# Antibody substitutions against a Lactobacillus IS110-like domain

This site requires a binder to cover exposed leucines and aromatic rings while accommodating the acidic, basic and amide side chains among them. Burying a nonpolar patch is generally favorable, but burying a polar group without a partner is costly. The target is a Lactobacillus transposase IS110-like N-terminal domain-containing protein, possibly a single domain of it. All structures and binding changes here are computed from modelled interfaces, not measured.

Target: MKQNIIFGIDVSSKSSTVCVVIDRIKQGETFKITNDSFGYQDLLDRLNQYLITPLVVFEATGVYSLSLQAFFRRLSYQVFKA

Starting antibody Fv: VH: EVQLQESGPSLVKPSQTLSLTCSVTGDSRSMLMWSWIRKFPGNKLEYMGYIAGPTMAFYHPSLKSRISITRDTSKNQYYLQLNSVTTEDTATYYCASYTLDVWGAGTTVTVSS VL: DIVLTQSPATLSVTPGDSVSLSCRASQSVRNHLHWYQQKSHESPRLLIKYASELLSGIPSRFSGSGSGTDFTLSINSVETEDFGMYFCQQRNPYSNTFGGGTKLEIK

Co-folded model of the target and the binder:
């Protein structure tokens, strides 16, 4: 059966905290990415490590997630707001 | 093991469209993003672009008007189309994973009359 | 766009020598700089990712260093199988460029 891979992203002002969950089991420790092209590239490289497309779910207050949303929209990568 | 193999014509005439196929085998059929790179005579590498998800592609600005990268997930293939080629498009063309840790063998395409 | 300038263009050495190859970026890429080897009649092979992370299966005589704009690939005690082209590459979602390459050849 295919694995269910979820990247949960908690977006704040300068950085975002990412948690990876596979089949409801947290994978390792959470990590941070900067809210810029460098941080999004790190995130994209991690997403590309998997054989199936991970589900990306994010939570943010106010405008802090706009750059993250724009990034995934340009890739046609469907993301979901918690 | 992921394996990539390019296929297509080795000779294309100027003004024609170059069409190449990348066939992916192994456990990578659902990988998110794939790239095309070419190497010119004289050992210069150019990153041509990538495809993300079902339809989104990003292209080198100099190629944007004449390049298309597409995929067929049911066949586990992705494609390069380069319109209106000239002799300057003579190169070895590679497909690769987005992170460039897996490369195809490459296919040499000559653009000549 | 981000330009990567590799130097020297050609480096002629005897097996056993230790060498350093330079890559300079036109603006900071932090640690998002990767190194590739391409031998004659082969596809490029990723050696080092993120400036200094050696890929599994790559000999420990290879190492990478640097951050920002100045990066170095080092080879301790060059072996005959190391001759070929070496490329640096930077990658971000909107820009992906290679350096012009350094040819490592036998003296």
């Amino acid at each position: 059966m295919k694995q269910n891979i979820i990247f949960g992203i908690d977006v704040s002002s300068k950085s975002s905290t990412v948690c990876v969950v596979i089949d409801r089991i947290k994978q390792g420790e959470t990590f941070k990415i900067t809210n810029d092209s460098f941080g999004y590239q790190d995130l994209l490289d991690r997403l590309n490590q998997y054989l199936i497309t991970p589900l990306v779910v994010f939570e943010a207050t106010g405008v802090y997630s706009l750059s993250l949303q724009a990034f995934f929209r340009r890739l046609s990568y469907q993301v979901f707001k918690a | 093991e992921v394996q990539l193999q390019e296929s297509g014509p080795s000779l294309v005439k100027p003004s024609q469209t170059l069409s190449l196929t990348c066939s992916v085998t192994g456990d990578s059929r659902s990988m998110l993003m794939w790239s095309w790179i070419r190497k010119f005579p004289g050992n210069k590498l150019e990153y041509m672009g990538y495809i993300a998800g079902p339809t989104m592609a990003f292209y080198h600005p100099s190629l944007k008007s004449r390049i298309s990268i597409t995929r067929d997930t049911s066949k586990n293939q992705y494609y390069l189309q380069l319109n209106s080629v000239t002799t300057e498009d003579t190169a070895t063309y590679y497909c690769a994973s987005y992170t460039l840790d897996v490369w195809g063998a490459g296919t040499t395409v000559t653009v000549s009359s | 766009d981000i330009v990567l300038t590799q130097s020297p263009a050609t480096l002629s050495v005897t097996p056993g020598d230790s060498v350093s190859l330079s890559c300079r970026a036109s603006q900071s890429v932090r640690n998002h700089l990767h190194w590739y080897q391409q031998k004659s009649h082969e596809s490029p092979r990723l050696l080092i990712k993120y400036a200094s992370e050696l890929l599994s299966g790559i000999p420990s005589r290879f190492s990478g260093s640097g951050s920002g704009t100045d990066f170095t690939l080092s080879i301790n005690s060059v072996e005959t199988e190391d001759f070929g082209m070496y490329f640096c590459q930077q990658r971000n979602p909107y820009s992906n460029t290679f350096g012009g390459g350094t040819k490592l050849e036998i003296k």

Numbering is sequential along each chain. Each step modifies the incumbent, the best design so far.

## Light Ser28→Ala/Tyr94→Pro

Light Ser28 grazes target Phe38, and light Tyr94 rests against target Arg74. In the prediction, the change seems to hurt greatly. No reliable bound arrangement emerges. Proline may distort CDR-L3 as well as removing the ring, although its effect is not isolated.

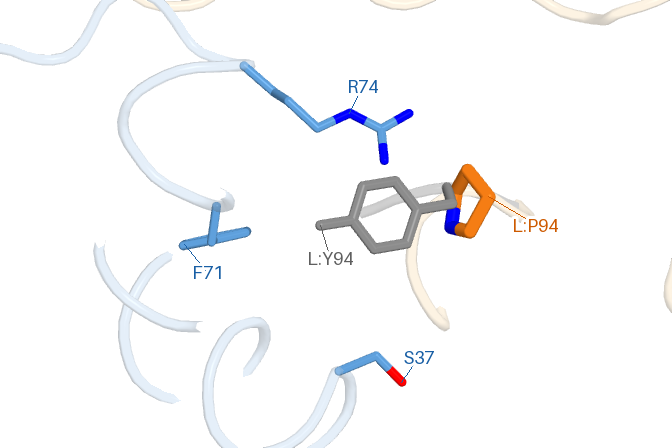
Light Tyr94→Pro, overlaid on the earlier pose near target Ser37, Phe71 and Arg74, with the old side chain gray, the new orange and target residues blue. These views use one predicted model apiece and draw its polar contacts as dashes; the text counts only contacts that most of the models share.

## Heavy Asp27→Gly/Ser28→Leu

Heavy Asp27 lies against target Leu51, which heavy Ser28 only brushes. Next to the incumbent, the variant is predicted to bind about equally well and is not retained. Gly27 loses steady contact, Leu28 remains marginal, and heavy Ser30 releases target Ile52. This edge of CDR-H1 appears tolerant.

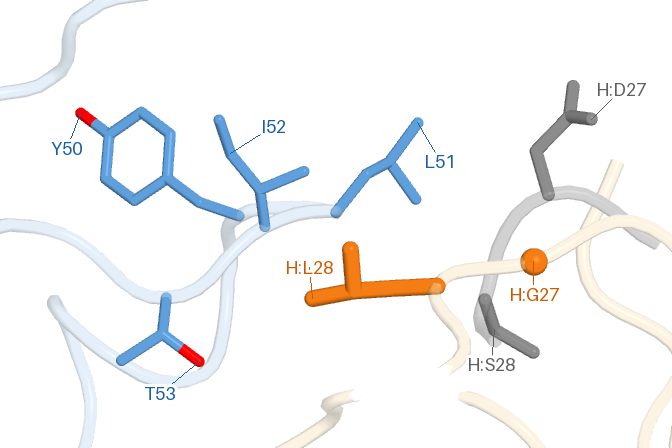
Heavy Asp27→Gly/Ser28→Leu near target Tyr50, Leu51, Ile52 and Thr53.

## Heavy Met56→Val/light Arg30→Asn

Heavy Met56 covers target Arg74 and Leu75. Light Arg30 forms a salt bridge with target Asp36 and leans on Phe38. With the incumbent as baseline, predicted affinity stays about level, and the incumbent remains. Val56 keeps only Leu75, and Asn30 only Phe38. The salt bridge seems dispensable here, perhaps because water competes for its charges.

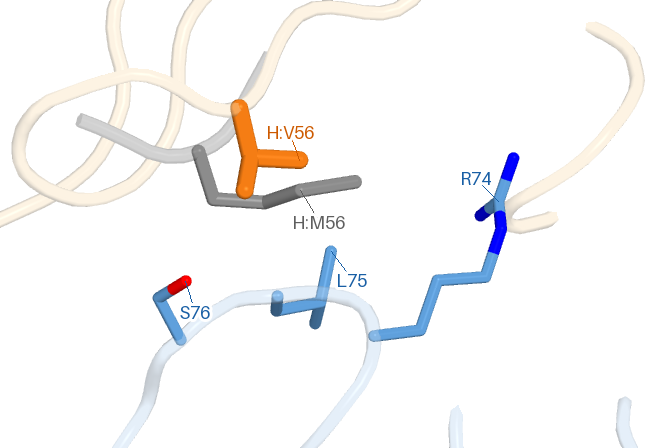
Heavy Met56→Val near target Arg74, Leu75 and Ser76.

## Heavy Ser28→Gly/Pro54→Asp

Heavy Ser28 and Pro54 lightly touch target Leu51 and Ser76, respectively. The change seems to help predicted binding, and the variant becomes the incumbent. Neither new residue engages the target firmly, but hydrogen bonds appear from heavy Thr55 to target Ser76 and from light Asn92 to target Ser37. Freer loop backbones may let neighboring residues settle better.

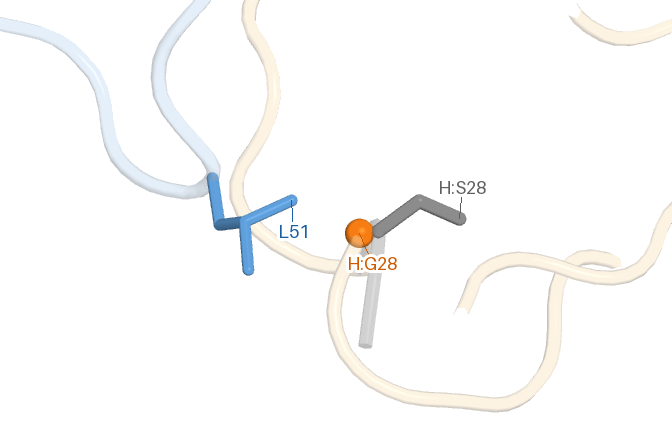
Heavy Ser28→Gly beside target Leu51.

## Heavy Ser30→His/light Lys49→Tyr

Heavy Ser30 hydrogen-bonds through its backbone to target Thr53, while light framework Lys49 skims target Gln49. The variant is predicted to bind worse than the incumbent. His30 only grazes target Leu51, Ile52 and Thr53, Tyr49 has no steady contact, and the Thr55 and Asn92 bonds just gained disappear. A ring at heavy position 30 may obstruct close backbone approach.

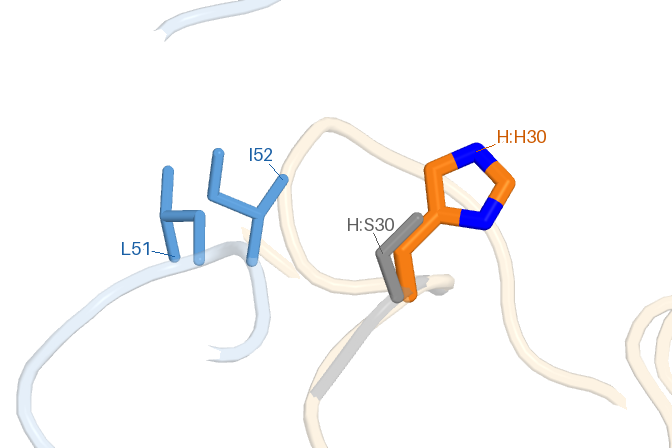
Heavy Ser30→His near target Leu51 and Ile52.

## Heavy Met56→Glu/Tyr98→Thr/light Arg30→Asp

Heavy Met56 covers target Arg74 and Leu75, and heavy Tyr98 hydrogen-bonds to target Gln41 while contacting Leu44 and Asn48. Light Arg30 engages target Thr34, Asp36 and Phe38. The substitutions sharply lower predicted affinity, and the model finds no dependable pose. Loss of the central tyrosine and repulsion between light Asp30 and target Asp36 are both plausible causes.

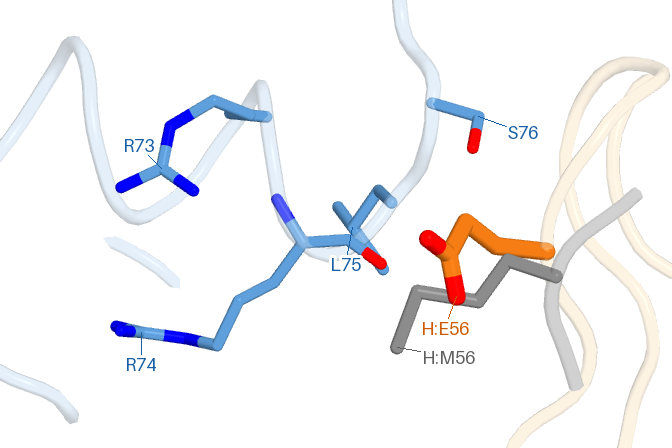
Heavy Met56→Glu, overlaid on the earlier pose near target Arg73, Arg74, Leu75 and Ser76.

## Heavy Ala52→Ser/Met56→Ser

Heavy Ala52 sits against target Leu75, and heavy Met56 spans target Arg74 and Leu75. In the model, the change seems to help, and both serines are carried forward. Ser52 keeps its packing and adds a hydrogen bond to the Leu75 backbone, while Ser56 has no steady contact. A small hydroxyl probably suits this helix end, where backbone groups can lack partners, though the substitutions are not separated.

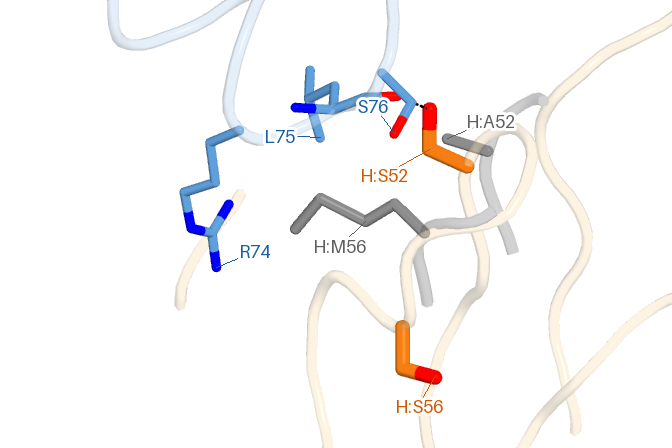
Heavy Ala52→Ser/Met56→Ser near target Arg74, Leu75 and Ser76.

## Heavy Tyr98→Asn/light Tyr94→Leu

Heavy Tyr98 bonds to target Gln41 and covers Leu44 and Asn48, while light Tyr94 contacts target Arg74. Next to the incumbent, the variant is predicted to bind far worse. Leu94 meets target Phe71 and Arg74, but Asn98 scarcely reaches Gln41 and Asn48, and CDR-H1 contacts also recede. Like threonine, asparagine probably lacks the reach and surface of tyrosine at heavy position 98.

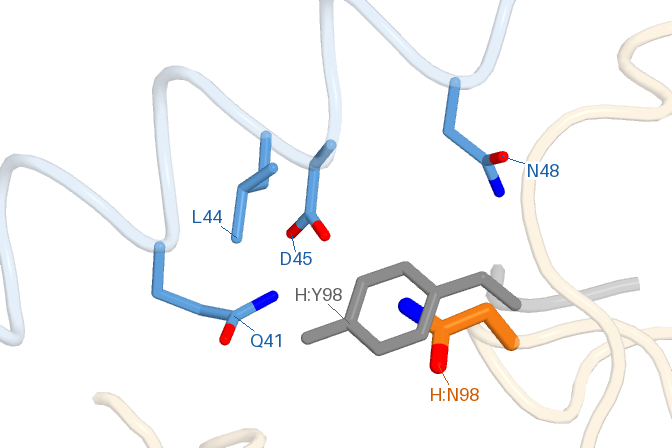
Heavy Tyr98→Asn near target Gln41, Leu44, Asp45 and Asn48.

## Heavy Met31→Arg/Ser56→Met/Asp101→Lys

Heavy Met31 rests on target Leu51, whereas heavy Ser56 and Asp101 lack steady contacts. Relative to the incumbent, the substitutions lower predicted affinity. Arg31 keeps Leu51 and bonds to the target Asn48 backbone, Met56 regains target Arg74 and Leu75, and Lys101 stays clear. However, heavy Ser30 loses its bonds to target Leu51 and Thr53. The new contacts may not compensate for a displaced CDR-H1.

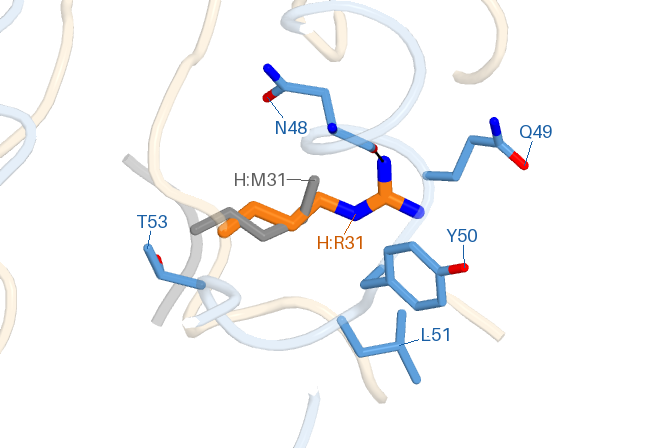
Heavy Met31→Arg near target Asn48, Gln49, Tyr50, Leu51 and Thr53.

## Heavy Asp27→Glu/Thr55→Arg/light Arg30→Tyr

Heavy Asp27 contacts target Leu51, heavy Thr55 bonds to target Ser76, and light Arg30 engages target Asp36 and Phe38. The change seems to hurt predicted binding severely. The complex cannot be placed with confidence. Arg55 may crowd the helix end and repel target Arg74, but no contacts are available to assign the cause.

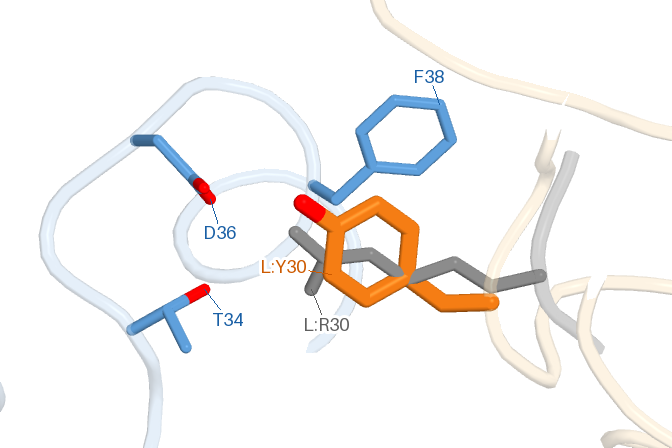
Light Arg30→Tyr near target Thr34, Asp36 and Phe38.

## Heavy Ser30→Thr/Phe58→Tyr/Asp101→Lys

Heavy Ser30 bonds to the target Leu51 backbone and, through its own backbone, to Thr53. Heavy Phe58 and Asp101 have no steady contacts. The variant is predicted to bind better than the incumbent and replaces it.

Thr30 keeps only the Thr53 bond, and neither Tyr58 nor Lys101 engages the target. Heavy Ser52 gains a backbone bond to target Ser76, heavy Thr55 switches to the target Arg74 backbone, and light Asn92 again bonds to target Ser37. The benefit may therefore be indirect. Lys101 also occurs in a weaker variant, so it cannot be credited alone.

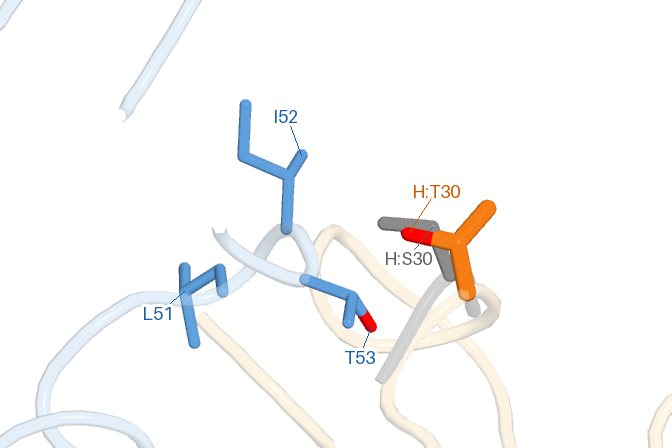
Heavy Ser30→Thr near target Leu51, Ile52 and Thr53.

## Heavy Tyr50→Arg/Gly53→Phe/light Tyr50→Phe

Heavy Tyr50 grazes target Leu75, and heavy Gly53 grazes Leu75 and Ser76. Light Tyr50 both packs against and hydrogen-bonds to target Asp45. Against the incumbent, predicted affinity falls steeply. Arg50 and Phe53 remain marginal, heavy Ser52 loses its Leu75 packing, and light Phe50 contacts Asp45 without a bond. Crowding in CDR-H2 and a less well satisfied carboxylate could both contribute.

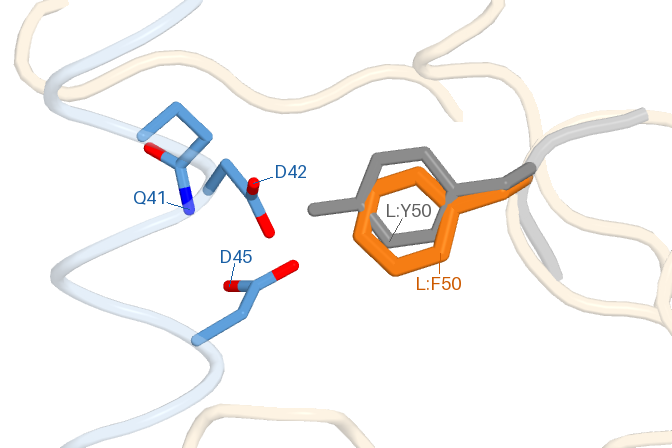
Light Tyr50→Phe near target Gln41, Asp42 and Asp45.

## Heavy Met31→Pro/Leu32→Pro

Heavy Met31 covers target Leu51, and heavy Leu32 contacts target Thr53 and Tyr77. In the prediction, the change seems to hurt. Pro31 only skims the surface, Pro32 loses Tyr77, and the heavy Thr30 backbone bond moves from target Thr53 to Leu51. Consecutive prolines probably reshape the loop while shortening its hydrophobic reach.

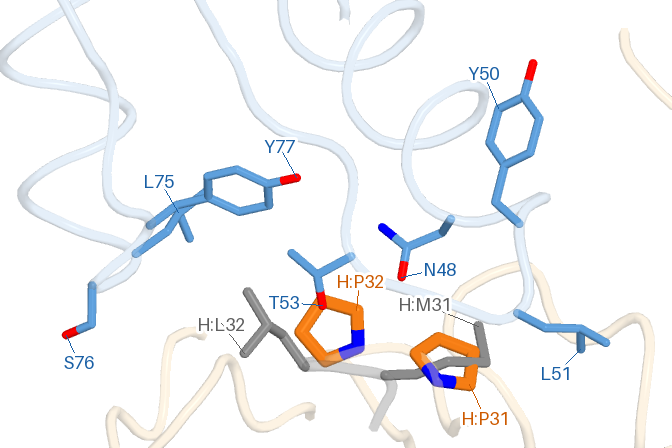
Heavy Met31→Pro/Leu32→Pro near target Leu51, Thr53 and Tyr77.

## Heavy Thr55→Leu/Thr99→Ala/light His32→Tyr

Heavy Thr55 bonds to the target Arg74 backbone, heavy Thr99 brushes target Asp45 and Asn48, and light His32 lies against target Phe38 and Gln41. Next to the incumbent, the variant is predicted to bind much worse. Tyr32 bonds to the Phe38 backbone and trades Gln41 for Asp42, while Ala99 stays marginal. Leu55 disengages, and heavy Ser52 releases target Leu75. Loss of this CDR-H2 attachment probably outweighs the new bond.

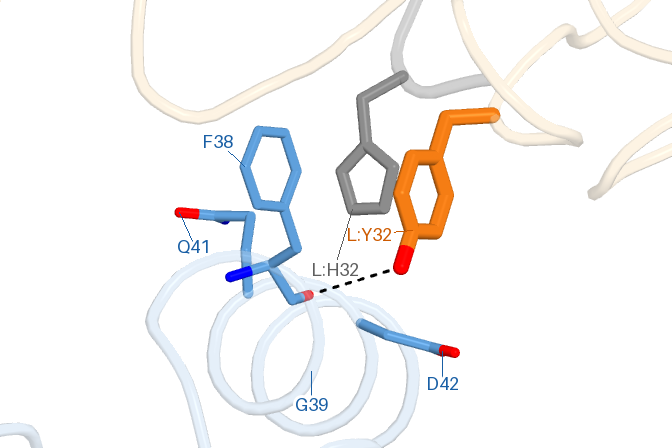
Light His32→Tyr near target Phe38, Gly39, Gln41 and Asp42.

## Light Arg30→Leu/His32→Phe

Light Arg30 pairs with target Asp36 and contacts Phe38, while light His32 meets target Phe38 and Gln41. With the incumbent as baseline, the substitutions greatly lower predicted affinity. Both keep their packing and Phe32 adds target Asp42, but the salt bridge and hydrogen bonds from heavy Ser52, heavy Thr55 and light Asn92 disappear. Because asparagine is tolerated at light position 30, the likelier problem is nonpolar bulk beside the target's aspartates.

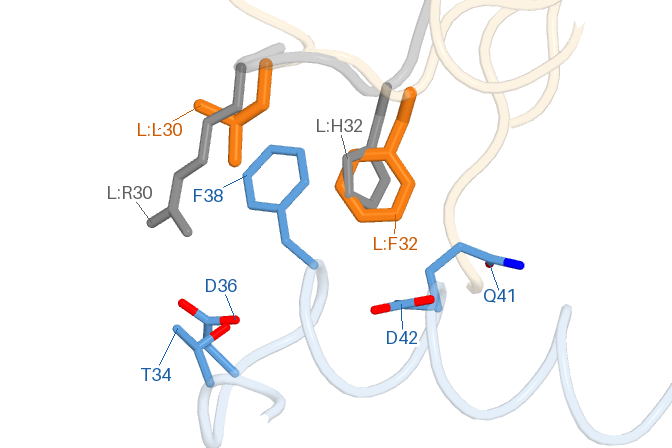
Light Arg30→Leu/His32→Phe near target Asp36, Phe38, Gln41 and Asp42.

## Light Arg91→Leu/Pro93→Ala

Light Arg91 forms a salt bridge with target Asp45, and light Pro93 nestles against target Ser37, Gln41 and Phe71. The change seems to hurt predicted binding. Leu91 contacts Gln41, and Ala93 gains backbone bonds to Ser37 and Gln41, but the salt bridge and bonds from heavy Ser52, heavy Thr55 and light Asn92 are lost. Asp45 may need its countercharge more than the interface needs these additions.

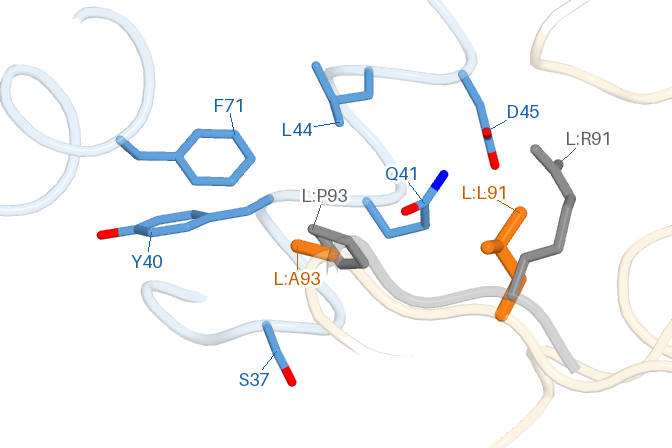
Light Arg91→Leu/Pro93→Ala near target Ser37, Gln41, Asp45 and Phe71.

## Resulting design and site requirements

The best design carries heavy Ser28→Gly/Ser30→Thr/Ala52→Ser/Pro54→Asp/Met56→Ser/Phe58→Tyr/Asp101→Lys and an unchanged light chain. It is predicted to bind far better than the start, with a confidently modelled interface.

Final sequence: VH: EVQLQESGPSLVKPSQTLSLTCSVTGDGRTMLMWSWIRKFPGNKLEYMGYISGDTSAYYHPSLKSRISITRDTSKNQYYLQLNSVTTEDTATYYCASYTLKVWGAGTTVTVSS VL: DIVLTQSPATLSVTPGDSVSLSCRASQSVRNHLHWYQQKSHESPRLLIKYASELLSGIPSRFSGSGSGTDFTLSINSVETEDFGMYFCQQRNPYSNTFGGGTKLEIK

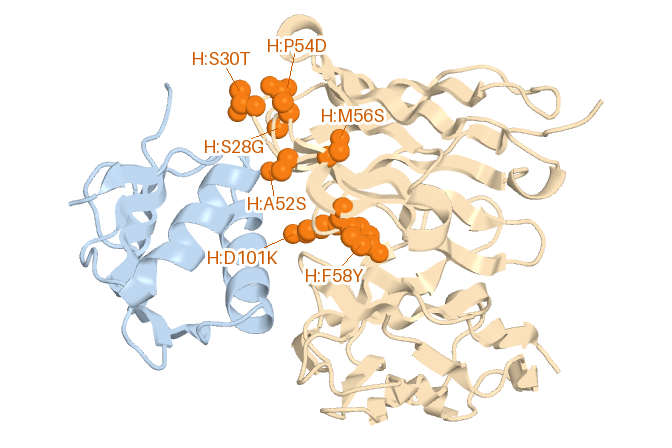
The final complex, with the target pale blue, the binder pale orange and side chains differing from the start as orange spheres.

Because every step combines substitutions, individual preferences remain inferences. At the center, the predictions favor a large hydroxyl-bearing ring at heavy Tyr98 for target Gln41, Leu44 and Asn48. They also favor a donor and a positive charge, light Tyr50 and Arg91, for target Asp45. Nearby, they favor a polar ring at light His32 against target Phe38, and light Pro93 and Tyr94 against target Ser37 and Phe71.

On the flanks, the favored arrangement places small hydroxyl residues, heavy Ser52 and Thr55, along target Arg74 to Ser76, with a compact heavy residue 30 beside target Thr53. Hydrophobic heavy Met31, Leu32 and Met33 cover target Leu51, Tyr77 and Leu44. Heavy positions 28 and 56 appear to need little side chain.

The predictions discourage shrinking heavy Tyr98, adding bulk at heavy positions 53 and 55, introducing prolines into the contact loops, and replacing polar partners of the target's aspartates with nonpolar groups.